# Fitting a nanobody to a major membrane immunogen

How do we bind a surface that mixes oil with charge? Our site, on the major membrane immunogen of Polynucleobacter, a membrane-anchored lipoprotein, has strands bearing aromatic, aliphatic and charged side chains, next to an acidic stretch of helix. A binder must cover the greasy parts while compensating any polar group it strips of water.

Nothing here is measured: all structures and outcomes are predicted.

The target: MNKYTILIMLFSTCLIAACSKSDNTKLSAEKSLELSKKCSDQSIIAFKQLGFKVGTTDFYENHYNNKLNKCFILIQSPIATASANKQLIDAFELKSYAYWEVRFDNKKLENAFQVCEITIPNEPKKLCKSADDFDKFVSAYMNE

The starting nanobody: EVQLVESGGGLVQAGGSLRLSCVASGISIEGKFMAWYRQPPGNERDWVATIGNRSTRYADSVKGRFTVSRDNAKNTLYLQMNSLEPEDTATYYCWDMSYLIWGQGTLVTVSS

Predicted starting complex, target first:
């Protein structure tokens, strides 16, 4: 090993460590923006593929979750007649992570029936207890 | 007890503006999907606007004239209505899908 071989190895290690904060922050921000744009583009595709319609009362937001490296779409379909639902879905794989539904009995709030399920892929299905539990679970995916 | 209370309705001339408020109590509205609906006299409730955590949507009939917004510190949802038309005459309701509750409504009358 001559000094150039050692310098190259030290230079590579030093560049990774020494450039970490400023350059990695800028590069990470640019990559994050790119991933968010890809997630946004895919989310409209997923929304339509799942049978929801743009320009109606169907609503969605998307988020690229950097910790999980996944694009999530949160869909709300406030059907005015008999039921409404919310769904948290992986926008690329179209796999459900959570599902909440309410069904109006005779269009009366006091008679409404609710379903609240946590369906993370490759995990046992769990029941959530309320709309608040659903919203809390979903918030972890949609804000990180 | 969870409550939504709308206010700010009234009589306004066509072309005028009005801001509606919906104060929530017993729940936090921060980050939740909240909506405005309206019920014209003798008609069914129609969707007006929805606000999510970071986005908004509007019915085509109000797009560009109405703006939905939220003040988390006041736990209050707003509907800014500009360029009002007689067809906007209705009782306006705010709605929280997670609790399946409606407010009592606030009447907006737009005269020609």
């Amino acid at each position: 090993m001559n000094k150039y071989t050692i310098l190259i190895m030290l230079f590579s290690t030093c560049l990774i460590a020494a450039c970490s904060k400023s350059d990695n922050t800028k590069l990470s921000a640019e990559k994050s923006l790119e991933l968010s744009k890809k997630c946004s583009d895919q989310s409209i595709i997923a929304f339509k593929q799942l049978g929801f319609k743009v320009g109606t009362t169907d609503f969605y937001e998307n988020h690229y979750n950097n910790k999980l490296n996944k694009c999530f779409i949160l869909i709300q379909s406030p059907i005015a007649t008999a039921s409404a639902n919310k769904q948290l879905i992986d926008a690329f794989e179209l796999k459900s992570y959570a599902y909440w539904e309410v069904r109006f009995d005779n269009k009366k709030l006091e008679n409404a029936f609710q379903v609240c399920e946590i369906t993370i892929p490759n995990e046992p299905k769990k029941l959530c207890k309320s709309a608040d539990d659903f919203d809390k679970f979903v918030s972890a995916y949609m804000n990180e | 007890e969870v409550q939504l209370v709308e206010s700010g309705g009234g009589l306004v001339q066509a072309g005028g503006s009005l801001r509606l408020s919906c104060v929530a109590s017993g729940i936090s509205i921060e980050g939740k999907f909240m909506a405005w609906y309206r019920q014209p006299p003798g008609n069914e409730r129609d969707w007006v606007a929805t606000i999510g955590n970071r986005s908004t949507r509007y019915a085509d009939s109000v797009k560009g004239r109405f703006t939905v917004s939220r003040d988390n510190a006041k736990n209050t949802l707003y509907l800014q209505m500009n360029s009002l038309e007689p067809e906007d005459t209705a009782t306006y309701y705010c709605w929280d899908m997670s609790y399946l509750i409606w407010g009592q409504g606030t009447l907006v009358t737009v005269s020609s």

Numbering is sequential along each chain, with no antibody scheme. The nanobody's binding loops are CDR1, CDR2 and CDR3, and the starting sequence is our first working design.

## Phenylalanine 33 to valine, arginine 54 to lysine, tryptophan 95 to phenylalanine

These replacements raise a flag: a predicted affinity loss. In CDR1, Val33 no longer reaches the target's Glu61 and Leu74. In CDR2, Lys54 keeps a backbone hydrogen bond to Glu61 but loses arginine's salt bridge there and its bonds to target Asn62, Met142 and Asn143. CDR3's Phe95 still touches target Pro78, so the first two replacements seem likelier causes.

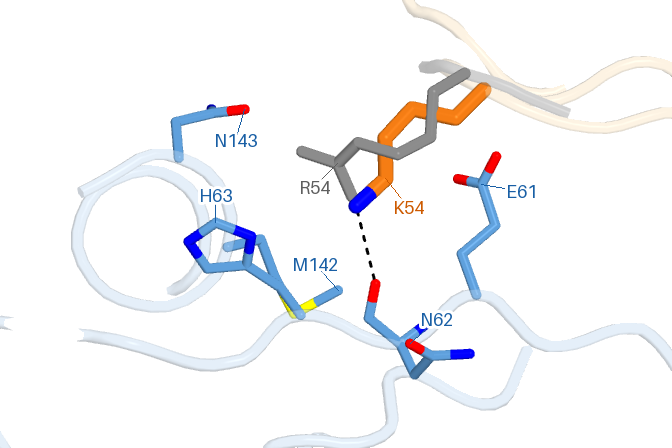
Arginine 54 (gray) to lysine (orange), with target Glu61, Asn62, Met142 and Asn143 in blue. Each close-up shows one of several predicted models, with close polar atoms joined by dashes; the description keeps to bonds found in a majority of the models.

## Phenylalanine 33 to valine, asparagine 53 to phenylalanine, arginine 54 to methionine

This set renders the binder far less potent in the prediction, and no reliable binding arrangement emerges. Binder Asn53 and Arg54 both hydrogen-bond to target Asn143 in the working design. Greasy side chains probably suit that polar patch poorly, though position 33 also shrinks.

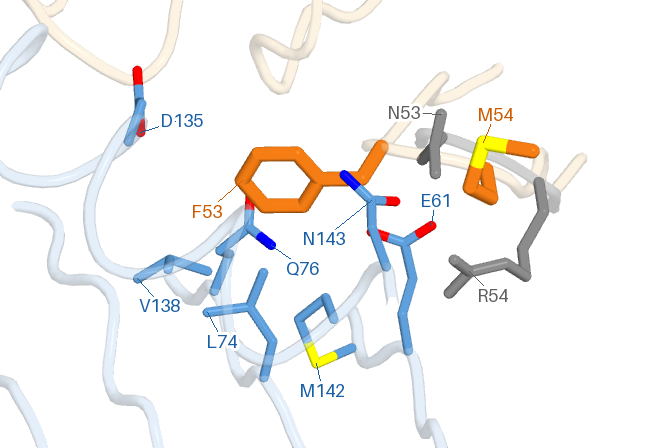
Arginine 54 to methionine and asparagine 53 to phenylalanine, near target Glu61 and Asn143.

## Phenylalanine 33 to asparagine, arginine 57 to phenylalanine

The predicted affinity class here is severely compromised. Binder Phe33 and CDR2's Arg57 both originally rest against target Phe59. A small amide may cover that ring badly, but the new complex is too uncertain to tell.

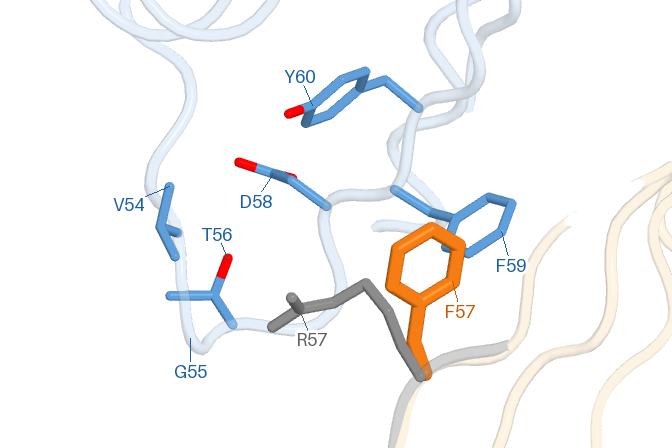
Arginine 57 to phenylalanine, overlaid on the earlier pose, near target Asp58 and Phe59.

## Arginine 54 to glycine, serine 98 to threonine, tyrosine 99 to phenylalanine

If we introduce these three, we expect much looser binding, with no settled placement. Glycine deletes the arginine side chain. In CDR3, phenylalanine lacks the hydroxyl of Tyr99, which bonds to target Asp132, while threonine adds bulk where Ser98 meets target Lys86 and Asp135. Any could contribute.

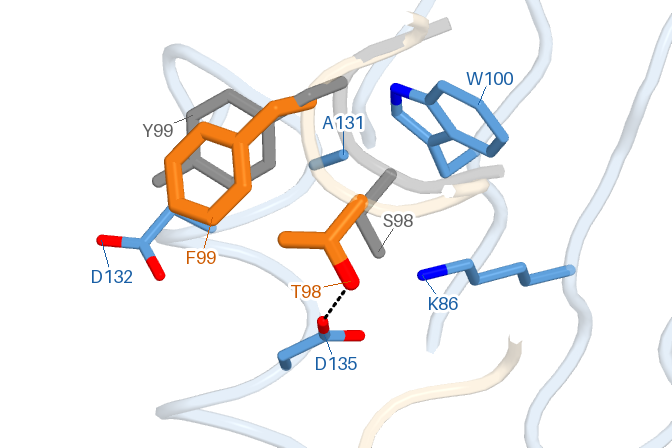
Serine 98 to threonine and tyrosine 99 to phenylalanine, near target Lys86, Asp132 and Asp135.

## Serine 55 to leucine, tyrosine 99 to valine

For this pair, the consequence is that modelled binding worsens. CDR2's Leu55 retains the backbone bond to target Glu61 but loses serine's additional hydrogen bond, and binder Val99 lets go of target Asp132. Taking partners from these carboxylates is a plausible cost.

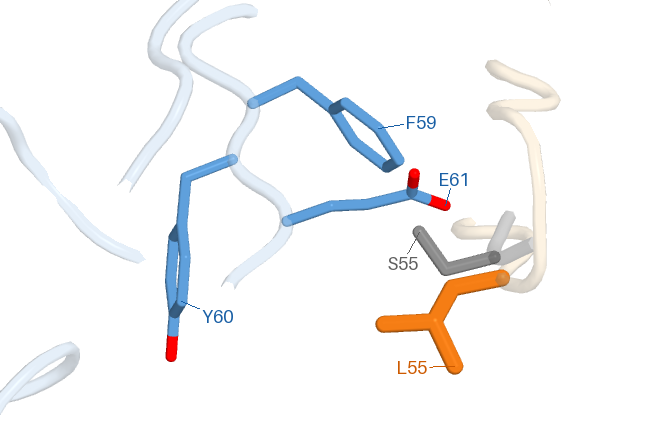
Serine 55 to leucine, beside target Phe59, Tyr60 and Glu61.

## Phenylalanine 33 to tryptophan, arginine 54 to lysine, methionine 97 to phenylalanine

Checked in silico, this design looks like a downgrade. Binder Trp33 reaches further, to target Tyr60 and Lys86, but Lys54 gives up the Glu61 salt bridge, despite finding target His63. In CDR3, Met97 spans target Gln76, Ala84, Asn85, Lys86 and Trp100, whereas rigid Phe97 touches only Gln76. Binder Trp95 also leaves Pro78. Presumably the losses outweigh the gains.

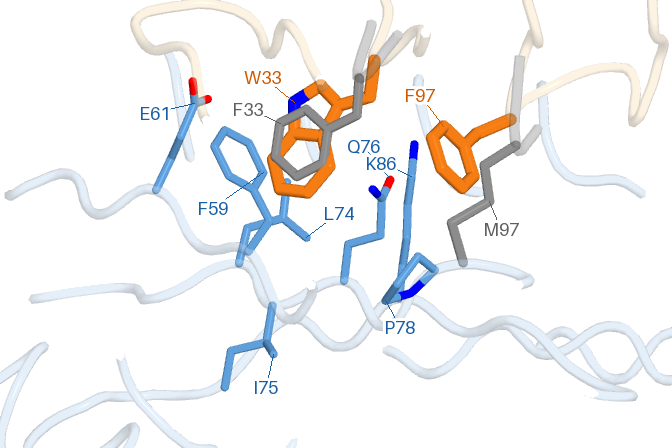
Phenylalanine 33 to tryptophan and methionine 97 to phenylalanine, near target Phe59, Gln76 and Lys86.

## Phenylalanine 33 to histidine, serine 98 to alanine

The flag on this pair is a large predicted affinity loss. Without a trustworthy complex, we reason from the old contacts: histidine brings a more polar ring to target Phe59 and Leu74, and alanine has no hydroxyl for target Lys86 and Asp135.

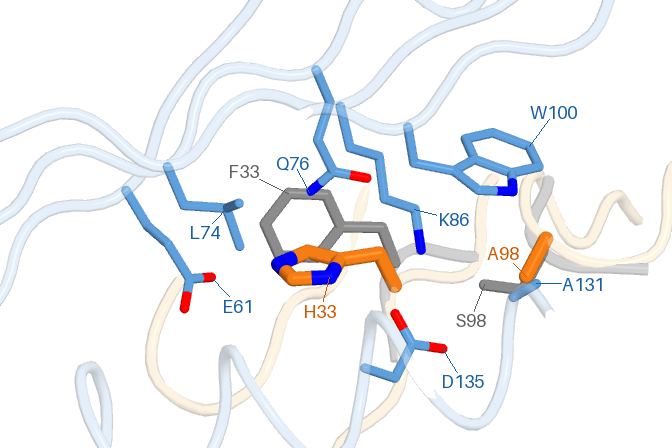
Phenylalanine 33 to histidine and serine 98 to alanine, near target Leu74, Lys86 and Asp135.

## Tyrosine 99 to leucine, leucine 100 to isoleucine

These CDR3 replacements leave predicted potency about the same. Leu99 loses target Asp132, and binder Ser98 loses its bond to Lys86. Ile100 leaves target Trp100, Val102 and Phe104, touching Leu109 and Ala112. The contacts don't explain this tolerance, and we keep the working design.

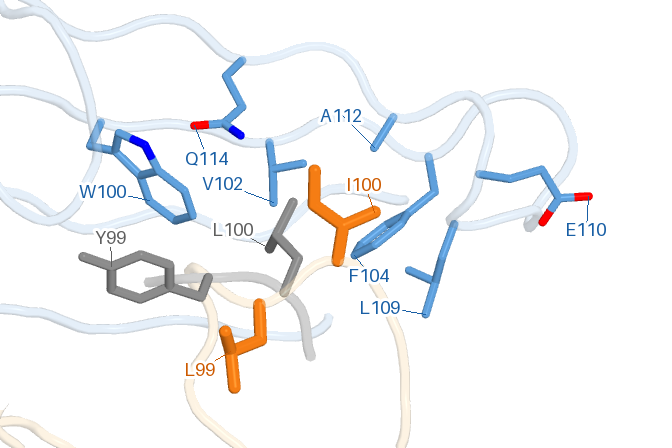
Leucine 100 to isoleucine and tyrosine 99 to leucine, near target Trp100, Leu109 and Ala112.

## Arginine 57 to tyrosine, serine 98 to tyrosine

Computed affinity falls in the badly compromised class, and the binder cannot be placed reliably. A large ring may not fit where binder Ser98 meets target Lys86 and Asp135, although the ring at 57 could also be responsible.

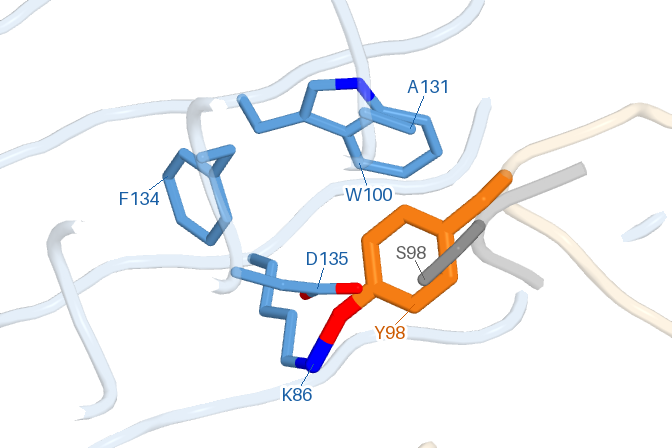
Serine 98 to tyrosine, near target Lys86, Trp100 and Asp135.

## Threonine 56 to lysine, arginine 57 to lysine, isoleucine 101 to tyrosine

If we make these replacements, we expect steady binding. Binder Lys57 stays against target Phe59 and adds bonds to the backbone of target Thr56 and Asp58, without evident benefit. CDR2's Lys56 and CDR3's Tyr101 make no lasting contact. None is carried forward.

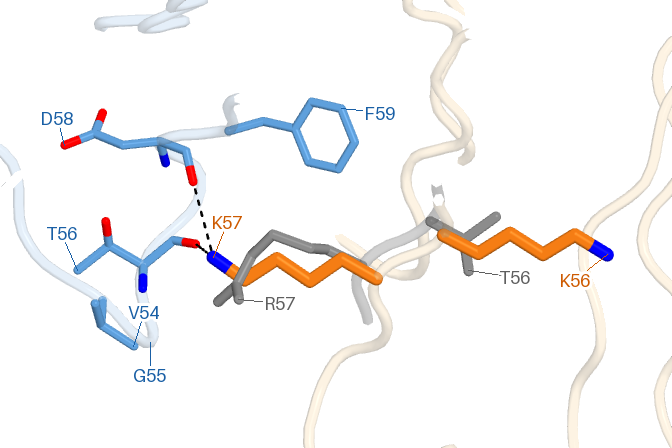
Arginine 57 to lysine and threonine 56 to lysine, near target Thr56, Asp58 and Phe59.

## Threonine 50 to asparagine, arginine 54 to serine

The consequence of this CDR2 pair is that predicted binding worsens sharply, leaving no dependable complex. Asparagine puts an amide where binder Thr50 touches target Phe59, and serine is probably too short to reach target Met142 and Asn143.

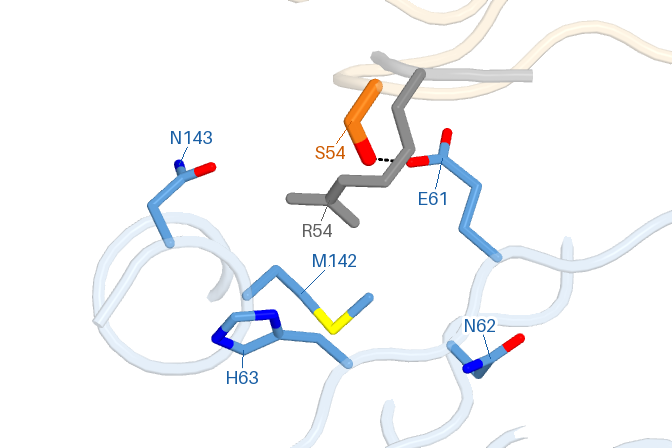
Arginine 54 to serine, near target Glu61, Met142 and Asn143.

## Phenylalanine 33 to tryptophan, arginine 57 to glutamine

Checked computationally, this looks like an upgrade. Binder Trp33 keeps phenylalanine's contacts, adds target Tyr60 and Lys86, and hydrogen-bonds to Glu61. Gln57 stays against target Phe59. Framework Trp47 gains target Thr56, while binder Trp95 loses Pro78.

An indole offers a broad face plus a hydrogen-bond donor, which plausibly suits this mixed surface. Yet Trp33 also appears in an earlier, weaker design, so its companions seem to matter. This pair enters the working design.

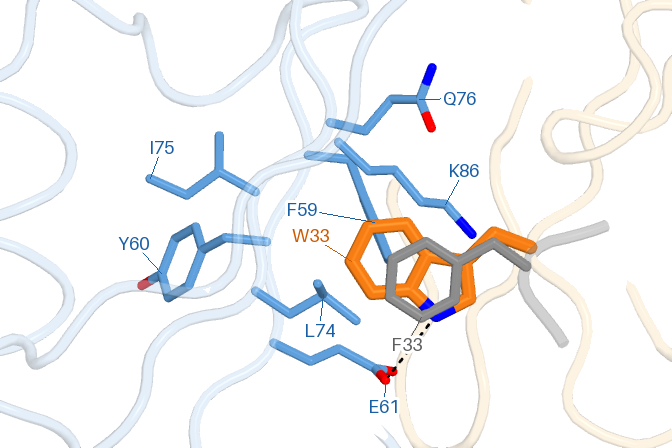
Phenylalanine 33 to tryptophan, among target Phe59, Tyr60, Glu61 and Lys86.

## Asparagine 53 to valine, arginine 54 to lysine, methionine 97 to serine

We flag this set as a predicted affinity gain. Binder Val53 and Lys54 preserve their backbone bonds to target Glu61. Lys54 trades target Met142 and Asn143 for contact with Glu61 and a bond to the Asn62 backbone. Binder Met97, now touching target Gln76 and Ile79, gives way to a serine that hydrogen-bonds to Gln76 and Lys86.

A small hydroxyl may suit those polar neighbours. Lysine may also cost less than before, since Arg54 already lacks its salt bridge in this background. We carry all three forward.

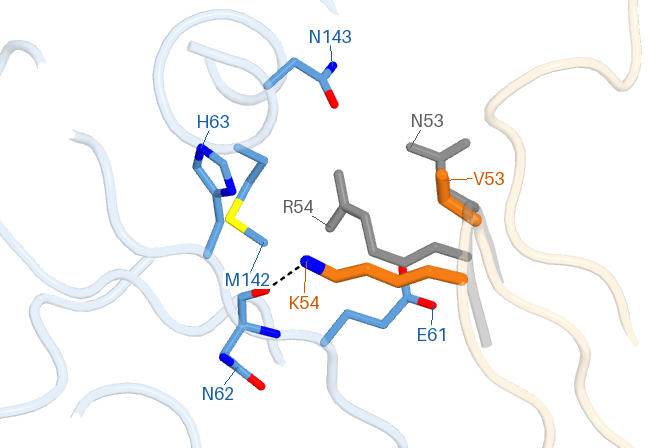
Arginine 54 to lysine and asparagine 53 to valine, near target Glu61 and Asn62.

## Serine 28 to threonine, tyrosine 58 to aspartate

These replacements render the binder more potent, as modelled. Neither position, in CDR1 and CDR2 respectively, holds steady contact with the target before or after. Binder Trp33 gains target Ile75, hinting at an indirect effect, but the cause is unclear. Both join the working design.

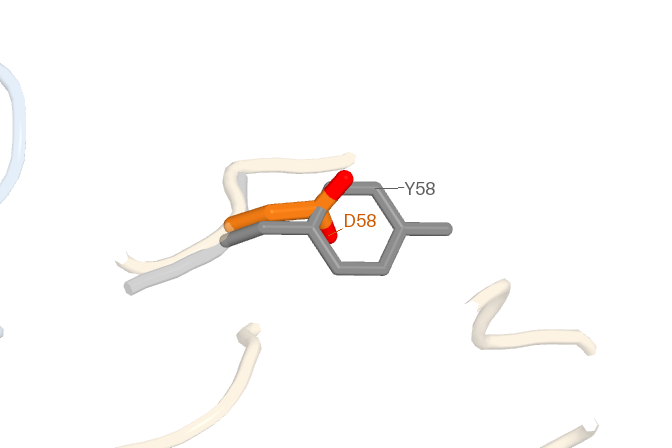
Tyrosine 58 to aspartate, with no target residue close enough to draw.

## Glycine 52 to histidine, glutamine 57 to tyrosine, leucine 100 to phenylalanine

The predicted affinity class is severely compromised, with no credible placement. In the working design, CDR2's Gly52 grazes target Phe59 and Glu61, Gln57 bonds to the backbone of target Gly55, Thr56 and Asp58, and Leu100 lies against target Ala84, Val102 and Phe104. Rings may crowd these spots or break those bonds, and the working design stands.

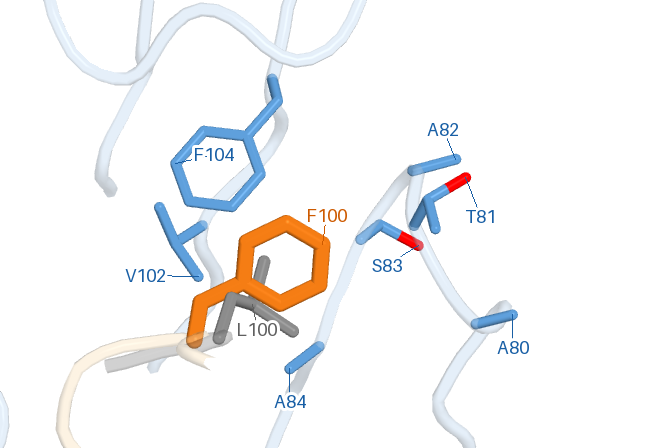
Leucine 100 to phenylalanine, overlaid on the earlier pose, near target Ala84, Val102 and Phe104.

## What this target wants

The best design carries Thr28, Trp33, Val53, Lys54, Gln57, Asp58 and Ser97. It is predicted to bind far better than the start, through a confidently modelled interface.

Its sequence: EVQLVESGGGLVQAGGSLRLSCVASGITIEGKWMAWYRQPPGNERDWVATIGVKSTQDADSVKGRFTVSRDNAKNTLYLQMNSLEPEDTATYYCWDSSYLIWGQGTLVTVSS

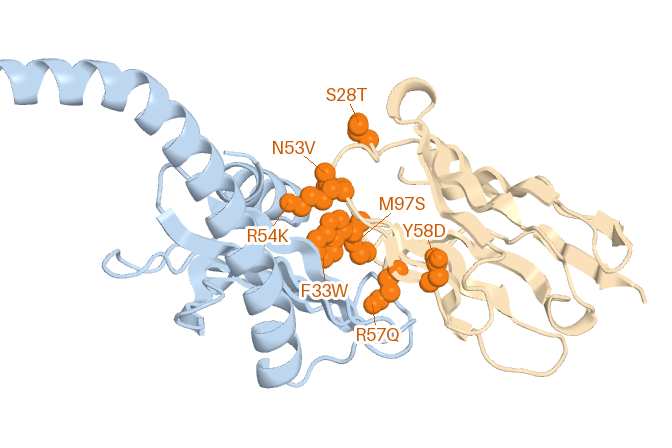
The final complex, with the target pale blue, the binder pale orange and changed side chains as orange spheres.

The predictions favor a large aromatic at binder position 33, with tryptophan covering target Phe59, Leu74 and Gln76 while bonding to Glu61. Binder positions 53 to 55 hold that same glutamate through backbone bonds, assisted by the Ser55 hydroxyl. They also favor a long, basic side chain at 54, a flexible polar one at 57 and, in the combination tested, serine at 97.

At the acidic helix, binder Lys32 forms salt bridges with target Asp132 and Asp135, and Ser98 bonds to Asp135. Binder Tyr99 seems more negotiable, while an aliphatic residue at 100 covers the nearby hydrophobic patch.

The predictions argue against shrinking binder position 33, removing the charge at 54, putting a ring at 57 or replacing Ser98. Since every design combines replacements, each of these preferences remains an inference.